Student: The target is a TIR domain-containing protein from Eubacteriales, possibly just one domain of it, with this sequence: MAGDYLRRRIFISYTLRDNELTIEILSRLKGMLQLLGIETFIDIIDNRTSKEHQKRLYKWLTDADYLYLIETTKTYYSPWVKKELDFANRLNIPIIKVSLHDIKYFLAHPINMTVKVIFNNAYEYTTIIN

The starting binder is this antibody Fv: VH: DVQLQESGPSLVKPSQTLSLTCSVTGDSVTNGIWSWIRKFPGNRLEYMGYVDLEGDADYNPSLKSRISITRDTSKNQYYLDLNSVTTEDTATYYCANLARDYWGQGTLVTVSA VL: DIVLTQSPATLSVTPGNSVSLSCRASQSVGDRLHWYQQKSHESPRLLIKFTSRRESGIPSRFSGSGSGTDFTLSINSVETEDFGMYFCQQSEEEPYTFGGGTKLEIK

Predicted structure:
């Protein structure tokens, strides 16, 4: 029996340094997942104004159900990605890897057709939202 | 299985420093955010503060500068020091990791002349 | 600080009846509102996190609802093991705060 959740929470880990993933793609991803009741944390979007940037990142990651790593060419060379993966391991937050191709496929197709393939761990909702 | 256990004095005199230890087994004190929470007579709970993954601490402003939370990774322990206590600090003190619902059994500390 | 106001302060109930416990926040906490149970001589135990997500091992008679500033913990068909204190706690803004508690006692 599924539990009574409002929504799943996923922490998105990524790099922009290889010019493959863009803020526009991330914004569209966040919007699409919100429609499915999946809450996301995307640092460039969600953590822009805080003087306590690192503390806010820790708190959100601690509360996350999953860390989704968007793999691009230079993902594993990013010091920020390495730090986020280390924290997820130390917090026992499951790490799920997705390719940029999978993200673009998700964004280009009807939400209901692709969410179970790409975001199946985060796509499980109870019947009661209100 | 993860276990947290508070230890320290059960009686402290006013104006002294209350010092408590939380011993953690089954998980590393470097893994997560580790907190101190106290329950006053009358069942009010207060979140006192925490030490994070990098060993940095943050505190409830109500305790101002008289609180210190630190850790010792080699002993897998973290600590509470509360300076200049008064009878109003009489409470049951818990160490906890709220995100994982880990709690110690609690230790009653009485502040009395 | 975000103040959480729980009502009623004490709730007397005959086992088998259903009850609802209220928690109101002084400002929005989104869905970052959690419910704990504390029985006599025990440490607190997380029942519900993020408004409505029941923790593993918590009986289905416990449920949570609400959003923003108004939250409810419901216990359908109270059992004798359910008596004790119930606290709400918010994690939207530091410092984290707890409600004043509702004591659930046998009528």
């Amino acid at each position: 029996m599924a539990g009574d959740y409002l929504r799943r929470r996923i922490f998105i880990s990524y790099t922009l340094r290889d010019n493959e993933l863009t803020i526009e793609i991330l914004s569209r991803l966040k919007g699409m997942l919100q429609l499915l009741g999946i809450e996301t944390f995307i640092d460039i979007i969600d953590n822009r104004t805080s003087k306590e940037h690192q503390k806010r990142l820790y708190k959100w990651l601690t509360d996350a159900d999953y860390l989704y790593l968007i793999e691009t060419t230079k993902t594993y060379y990013s010091p920020w990605v390495k730090k986020e993966l280390d924290f997820a391991n130390r917090l026992n937050i499951p790490i799920i890897k997705v390719s940029l191709h999978d993200i673009k496929y998700f964004l280009a197709h009807p939400i209901n057709m692709t969410v179970k393939v790409i975001f199946n761990n985060a796509y499980e909702y109870t019947t009661i939202i209100n | 299985d993860v276990q947290l256990q508070e230890s320290g004095p059960s009686l402290v005199k006013p104006s002294q420093t209350l010092s408590l230890t939380c011993s953690v087994t089954g998980d590393s004190v470097t893994n997560g955010i580790w907190s101190w929470i106290r329950k006053f007579p009358g069942n009010r709970l207060e979140y006192m503060g925490y030490v994070d993954l990098e060993g940095d601490a943050d505190y409830n402003p109500s305790l101002k500068s008289r609180i210190s939370i630190t850790r010792d990774t080699s002993k897998n322990q973290y600590y509470l020091d509360l300076n200049s206590v008064t009878t109003e600090d009489t409470a049951t003190y818990y160490c906890a990791n709220l995100a994982r619902d880990y709690w110690g059994q609690g230790t009653l500390v009485t502040v009395s002349a | 600080d975000i103040v959480l106001t729980q009502s009623p302060a004490t709730l007397s109930v005959t086992p088998g009846n259903s009850v609802s416990l209220s928690c109101r926040a002084s400002q929005s906490v989104g869905d970052r509102l959690h419910w704990y149970q504390q029985k006599s001589h025990e440490s607190p135990r997380l029942l519900i996190k993020f408004t409505s997500r029941r923790e593993s091992g918590i009986p289905s008679r416990f449920s949570g609802s609400g959003s923003g500033t108004d939250f409810t913990l419901s216990i359908n068909s109270v059992e004798t093991e359910d008596f004790g204190m119930y606290f709400c706690q918010q994690s939207e803004e530091e410092p984290y705060t707890f409600g004043g508690g509702t004591k659930l006692e046998i009528k």

Where do they meet?

Tutor: Every structure and every verdict on binding here comes from computation rather than experiment. Numbering runs sequentially along each chain, rather than by an antibody scheme.

The heavy chain faces a helical surface bearing target Lys55, Tyr58, Lys59, Thr62, Lys83, Phe87, Arg90 and Leu91. The light chain reaches target Lys59 too, along with a charged patch of Arg7, Arg8, Arg9, Asp63 and Asp65. Each round makes a substitution in the baseline, the best design so far.

Student: What happens with heavy-chain Ala99 to Ser?

Tutor: The score is essentially unchanged. In CDR-H3, alanine only grazes target Thr62, and serine grazes Thr62 and Asp63. Elsewhere, light-chain Arg53 loses its hydrogen bond to the backbone of target Arg7. The added hydroxyl seems to find no firm partner, and the baseline keeps alanine.

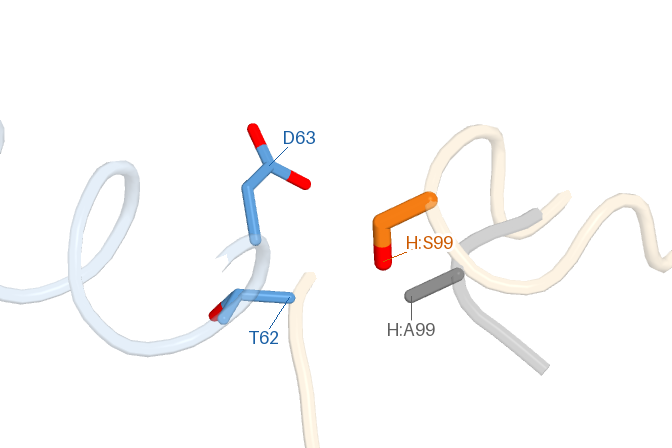
Heavy-chain Ala99 to Ser near target Thr62 and Asp63, with the old side chain gray, the new one orange and target residues blue. The close-ups each come from a single predicted structure, whose polar contacts are dashed; the description keeps to bonds found in a majority of the models.

Student: And heavy-chain Gly32 to Gln?

Tutor: That design is superior by the score. Glycine in CDR-H1 just brushes target Leu91, while glutamine brushes both Arg90 and Leu91. Heavy-chain Arg100 also gains a hydrogen bond to the backbone of target Thr62. Such light contact hardly explains the gain, though replacing a flexible glycine may steady the loop. Gln32 joins the baseline.

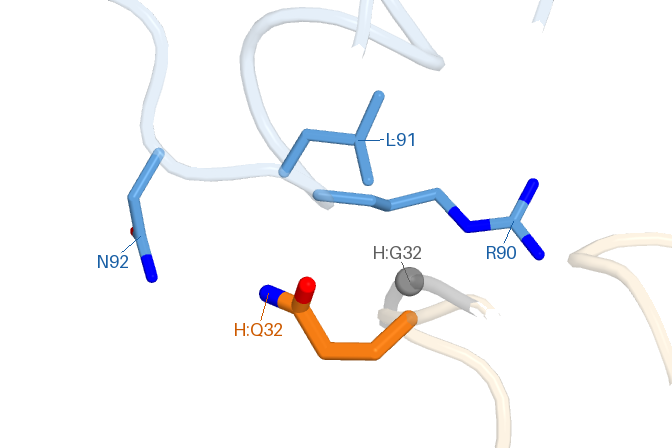
Heavy-chain Gly32 to Gln beside target Arg90, Leu91 and Asn92.

Student: How does heavy-chain Asn31 to Glu fare?

Tutor: By the score, it is far inferior. Asparagine rests against target Arg90, and glutamate keeps that contact and adds a salt bridge. However, heavy-chain Glu54 stops packing on target Tyr58, and heavy-chain Arg100 loses its bond to Thr62. Perhaps accommodating the longer side chain shifts the other loops, costing more than the charge pair provides. Asn31 stays.

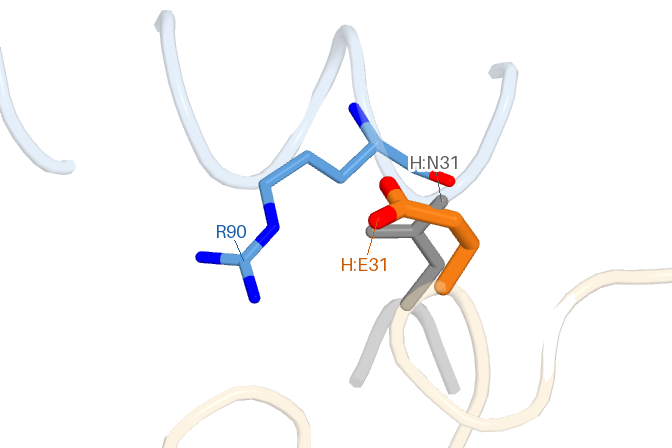
Heavy-chain Asn31 to Glu next to target Arg90.

Student: What about heavy-chain Arg100 to Leu?

Tutor: It comes out far inferior to the baseline. This CDR-H3 arginine hydrogen-bonds to the backbone of target Thr62 and Leu91, and with leucine the complex cannot be modelled reliably. Arginine can reach backbone carbonyls and donate hydrogen bonds, whereas leucine is shorter and has no side-chain donor, which plausibly accounts for the loss. Arginine is retained.

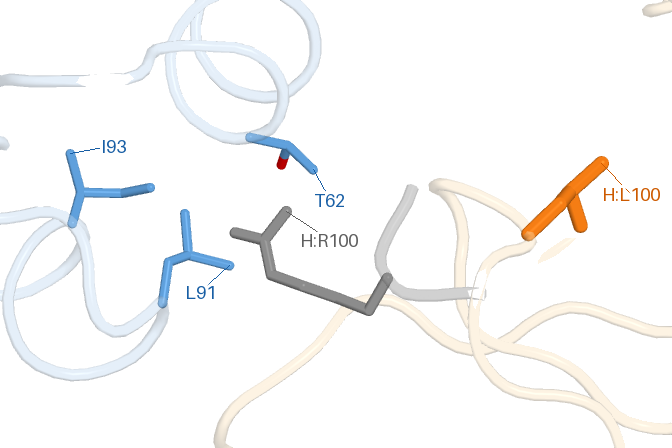
Heavy-chain Arg100 to Leu, overlaid on the earlier design's pose, with target Thr62, Leu91 and Ile93.

Student: What does light-chain Arg53 to Asp do?

Tutor: The score rates it far inferior. Arg53 in CDR-L2 forms a salt bridge with target Asp65, although it also lies near the positive Arg8. The aspartate variant yields no trustworthy placement. Reversing the charge might seem to suit the target's arginines, but it would replace the salt bridge with a pairing of acids. The Asp65 partnership appears to matter more, and the baseline stands.

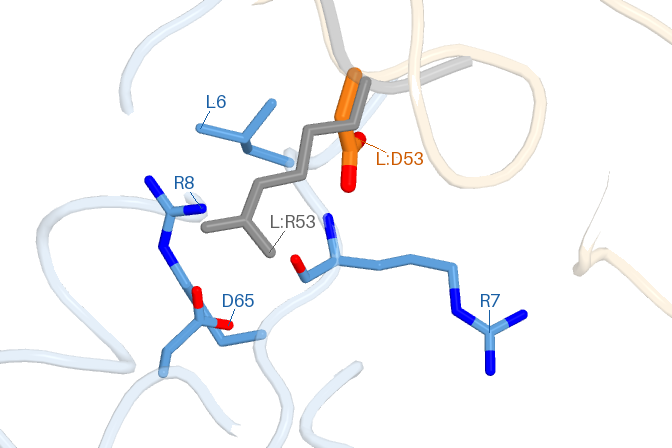
Light-chain Arg53 to Asp with target Leu6, Arg7, Arg8 and Asp65.

Student: And heavy-chain Glu54 to Phe?

Tutor: The two designs are about level by the score. Glutamate in CDR-H2 hydrogen-bonds to target Tyr58, packs against Tyr58 and Phe87, and forms a salt bridge with Lys83. Phenylalanine gives up those polar bonds and lies against Gln54, Tyr58 and Phe87.

The neighbors adjust too. Heavy-chain Ile33 meets target Thr62, while heavy-chain Tyr50 and Asp52 gain hydrogen bonds to target Lys55 and Tyr58, respectively. Heavy-chain Leu53 loses target Phe87, and light-chain Asp31 loses its salt bridge to target Arg9. The gains and losses seem to cancel, so Glu54 remains.

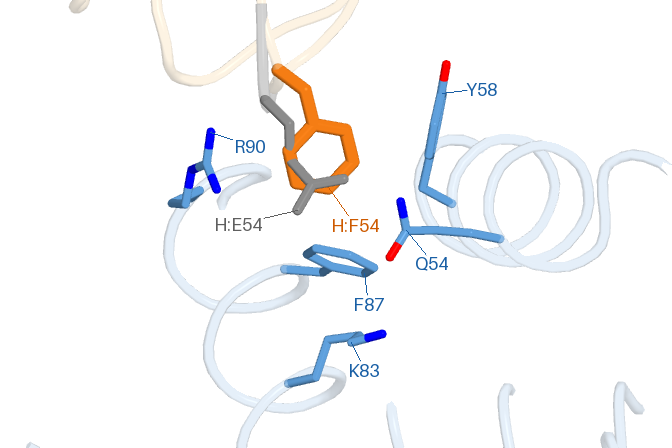
Heavy-chain Glu54 to Phe among target Gln54, Tyr58, Lys83, Phe87 and Arg90.

Student: What comes of heavy-chain Leu53 to Tyr?

Tutor: A design far inferior by the score. Leucine nestles against target Phe87, Arg90 and Leu91, and its backbone hydrogen-bonds to Arg90. With tyrosine, no dependable pose emerges. This largely hydrophobic spot probably has too little room for a rigid ring tipped with a hydroxyl. The baseline keeps leucine.

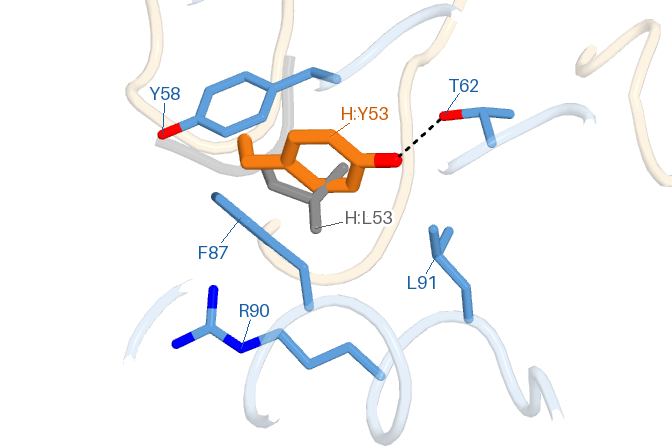
Heavy-chain Leu53 to Tyr with target Tyr58, Thr62, Phe87, Arg90 and Leu91.

Student: How about heavy-chain Asp52 to Ala?

Tutor: The score judges this one superior. Both residues pack against target Tyr58, but with alanine, heavy-chain Tyr50 and Leu53 also settle onto that ring, and heavy-chain Asn31 gains a hydrogen bond to target Arg90. In exchange, heavy-chain Glu54 loses its hydrogen bond and packing with Tyr58, and heavy-chain Arg100 loses its bond to Thr62.

A likely reading is that a small, uncharged side chain lets CDR-H2 close around the tyrosine without burying a carboxylate. Ala52 is carried forward alongside Gln32.

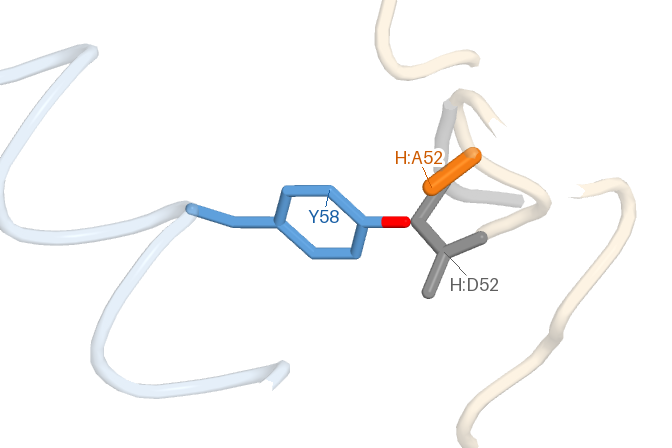
Heavy-chain Asp52 to Ala against target Tyr58.

Student: Then what about heavy-chain Ala52 to Pro?

Tutor: Proline is far inferior by the score. Alanine sits against target Tyr58, whereas the proline variant has no convincing docked arrangement. Proline is also small and nonpolar, but it restricts the backbone and removes an amide hydrogen, so it may distort the loop. Alanine stays.

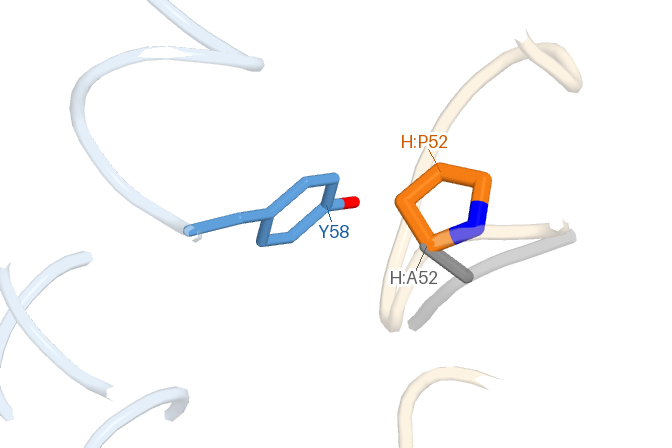
Heavy-chain Ala52 to Pro, superimposed on the earlier design's pose, beside target Tyr58.

Student: And heavy-chain Leu53 to Phe?

Tutor: It is inferior to the baseline by the score. Phenylalanine touches the same target residues as leucine, namely Tyr58, Phe87, Arg90 and Leu91. Yet the backbone hydrogen bond to Arg90 disappears, as does the one from heavy-chain Asn31. Taken with the tyrosine result, this suggests that an aromatic ring crowds the site and displaces nearby polar contacts. Leu53 is kept.

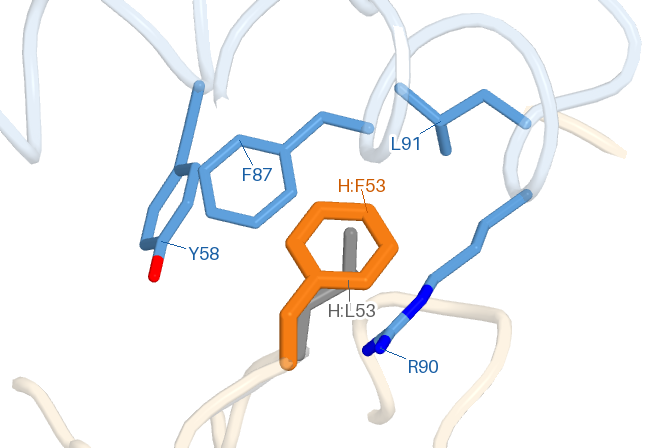
Heavy-chain Leu53 to Phe amid target Tyr58, Phe87, Arg90 and Leu91.

Student: Where does heavy-chain Asn31 to Leu land?

Tutor: The score marks it as far inferior. Asparagine now both packs on target Arg90 and hydrogen-bonds to it, and the leucine variant cannot be positioned with confidence. Leucine has a similar shape but no polar end, so size alone seems insufficient beside this arginine. The baseline holds.

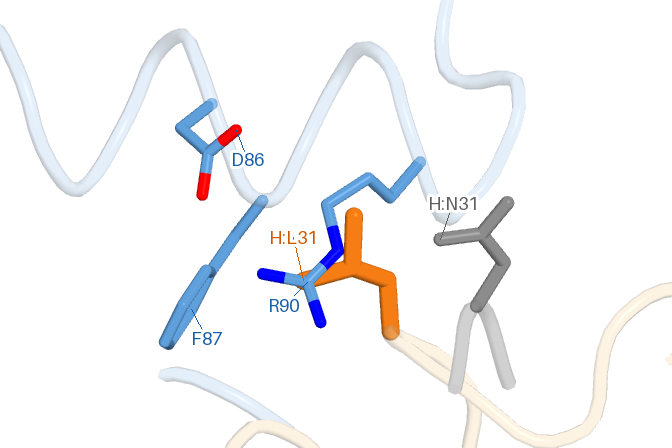
Heavy-chain Asn31 to Leu, laid over the earlier design's pose, with target Asp86, Phe87 and Arg90.

Student: What does heavy-chain Tyr50 to Phe change?

Tutor: Next to nothing, by the score. Tyrosine in CDR-H2 packs against target Tyr58, and phenylalanine does the same while also touching Lys55. The ring appears to do the work, with the hydroxyl dispensable. Tyr50 remains in the baseline.

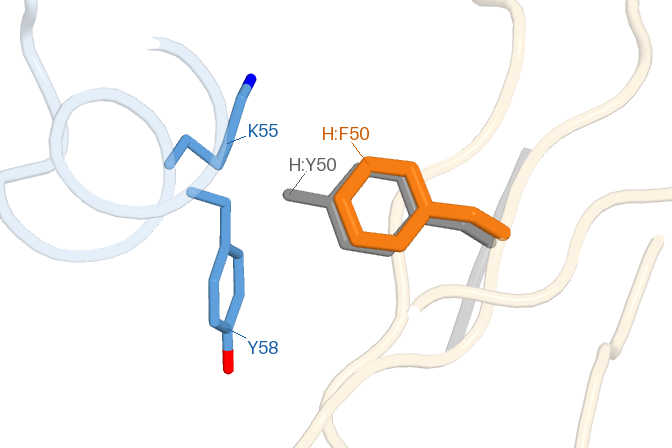
Heavy-chain Tyr50 to Phe near target Lys55 and Tyr58.

Student: And heavy-chain Ile33 to Leu?

Tutor: It roughly ties with the baseline. Either side chain leans on target Tyr58 from CDR-H1. Heavy-chain Asn31 loses its hydrogen bond to target Arg90, while light-chain Glu94 is relieved of a close approach to the like-charged target Glu52. This position seems to tolerate either branching pattern, and isoleucine stays.

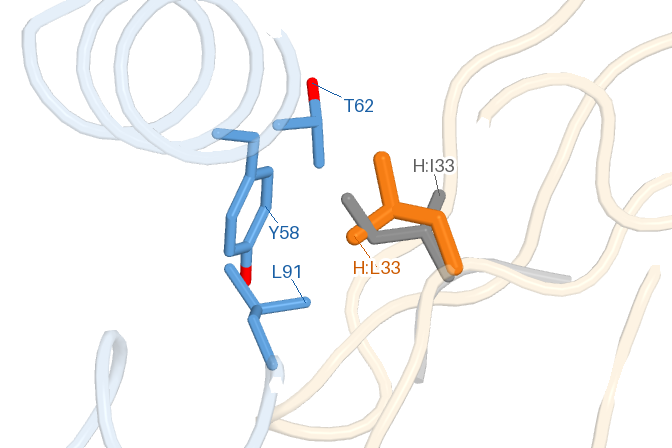
Heavy-chain Ile33 to Leu with target Tyr58, Thr62 and Leu91.

Student: How does heavy-chain Asn31 to Asp compare?

Tutor: The score barely moves. Aspartate still packs on target Arg90, with a salt bridge in place of asparagine's hydrogen bond. Glutamate offered the same charge, albeit in an earlier baseline, and leucine offered similar size. Together they suggest that this position needs a side chain that is both short and polar. Asn31 is retained.

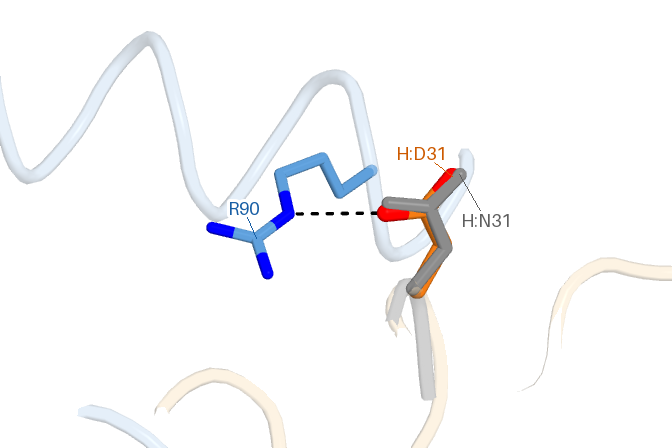
Heavy-chain Asn31 to Asp facing target Arg90.

Student: What about light-chain Arg54 to Lys?

Tutor: It is on a par with the baseline. This CDR-L2 arginine pairs with target Asp4 in the starting design, but by now it has no persistent target contact, and neither does lysine. Light-chain Glu94 again moves away from target Glu52, with no evident benefit. The baseline is unchanged.

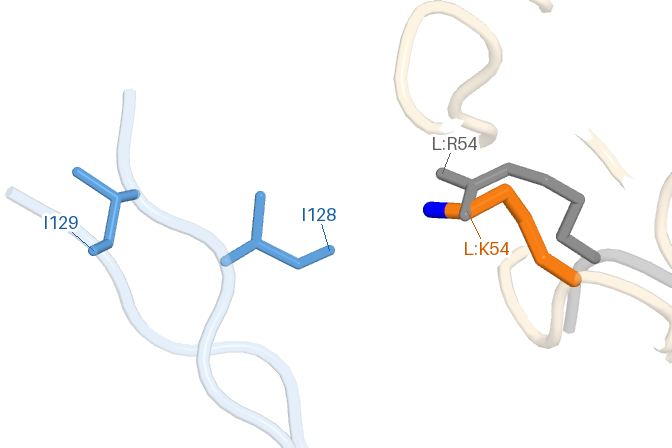
Light-chain Arg54 to Lys, shown with target Ile128 and Ile129.

Student: Which design is best overall?

Tutor: The one combining heavy-chain Gly32 to Gln with heavy-chain Asp52 to Ala. It is far superior to the start by the score, and its predicted interface is confident. Its sequence is: VH: DVQLQESGPSLVKPSQTLSLTCSVTGDSVTNQIWSWIRKFPGNRLEYMGYVALEGDADYNPSLKSRISITRDTSKNQYYLDLNSVTTEDTATYYCANLARDYWGQGTLVTVSA VL: DIVLTQSPATLSVTPGNSVSLSCRASQSVGDRLHWYQQKSHESPRLLIKFTSRRESGIPSRFSGSGSGTDFTLSINSVETEDFGMYFCQQSEEEPYTFGGGTKLEIK

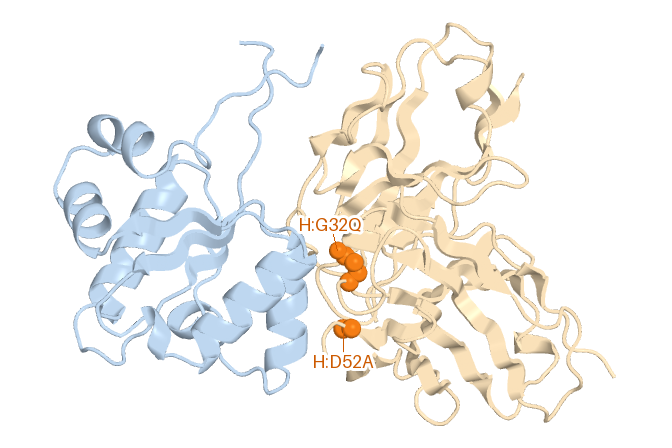
The whole final complex, with the target pale blue, the binder pale orange and the side chains that differ from the start as orange spheres.

Student: So what does this target want from a binder?

Tutor: The predictions favor close, mostly nonpolar packing around target Tyr58. That means an aromatic ring at heavy-chain 50, isoleucine or leucine at 33, alanine at 52, and leucine at 53, which also reaches target Phe87, Arg90 and Leu91. Beside target Arg90, they favor a short polar residue at heavy-chain 31 and glutamine over glycine at 32.

They also favor keeping light-chain Arg53 opposite target Asp65, and keeping heavy-chain Arg100, although its contacts do not persist in the final model. Heavy-chain Asp58 and light-chain Glu94 pair with target Lys55, and light-chain Arg32 with target Glu39 and Asp63, but no substitution tests those pairs.

The models argue against rings at heavy-chain 53, proline at 52, glutamate or leucine at 31, leucine at 100, and charge reversal at light-chain 53. An added salt bridge or a larger hydrophobic side chain does not by itself improve predicted binding here; it also has to fit among its neighbors.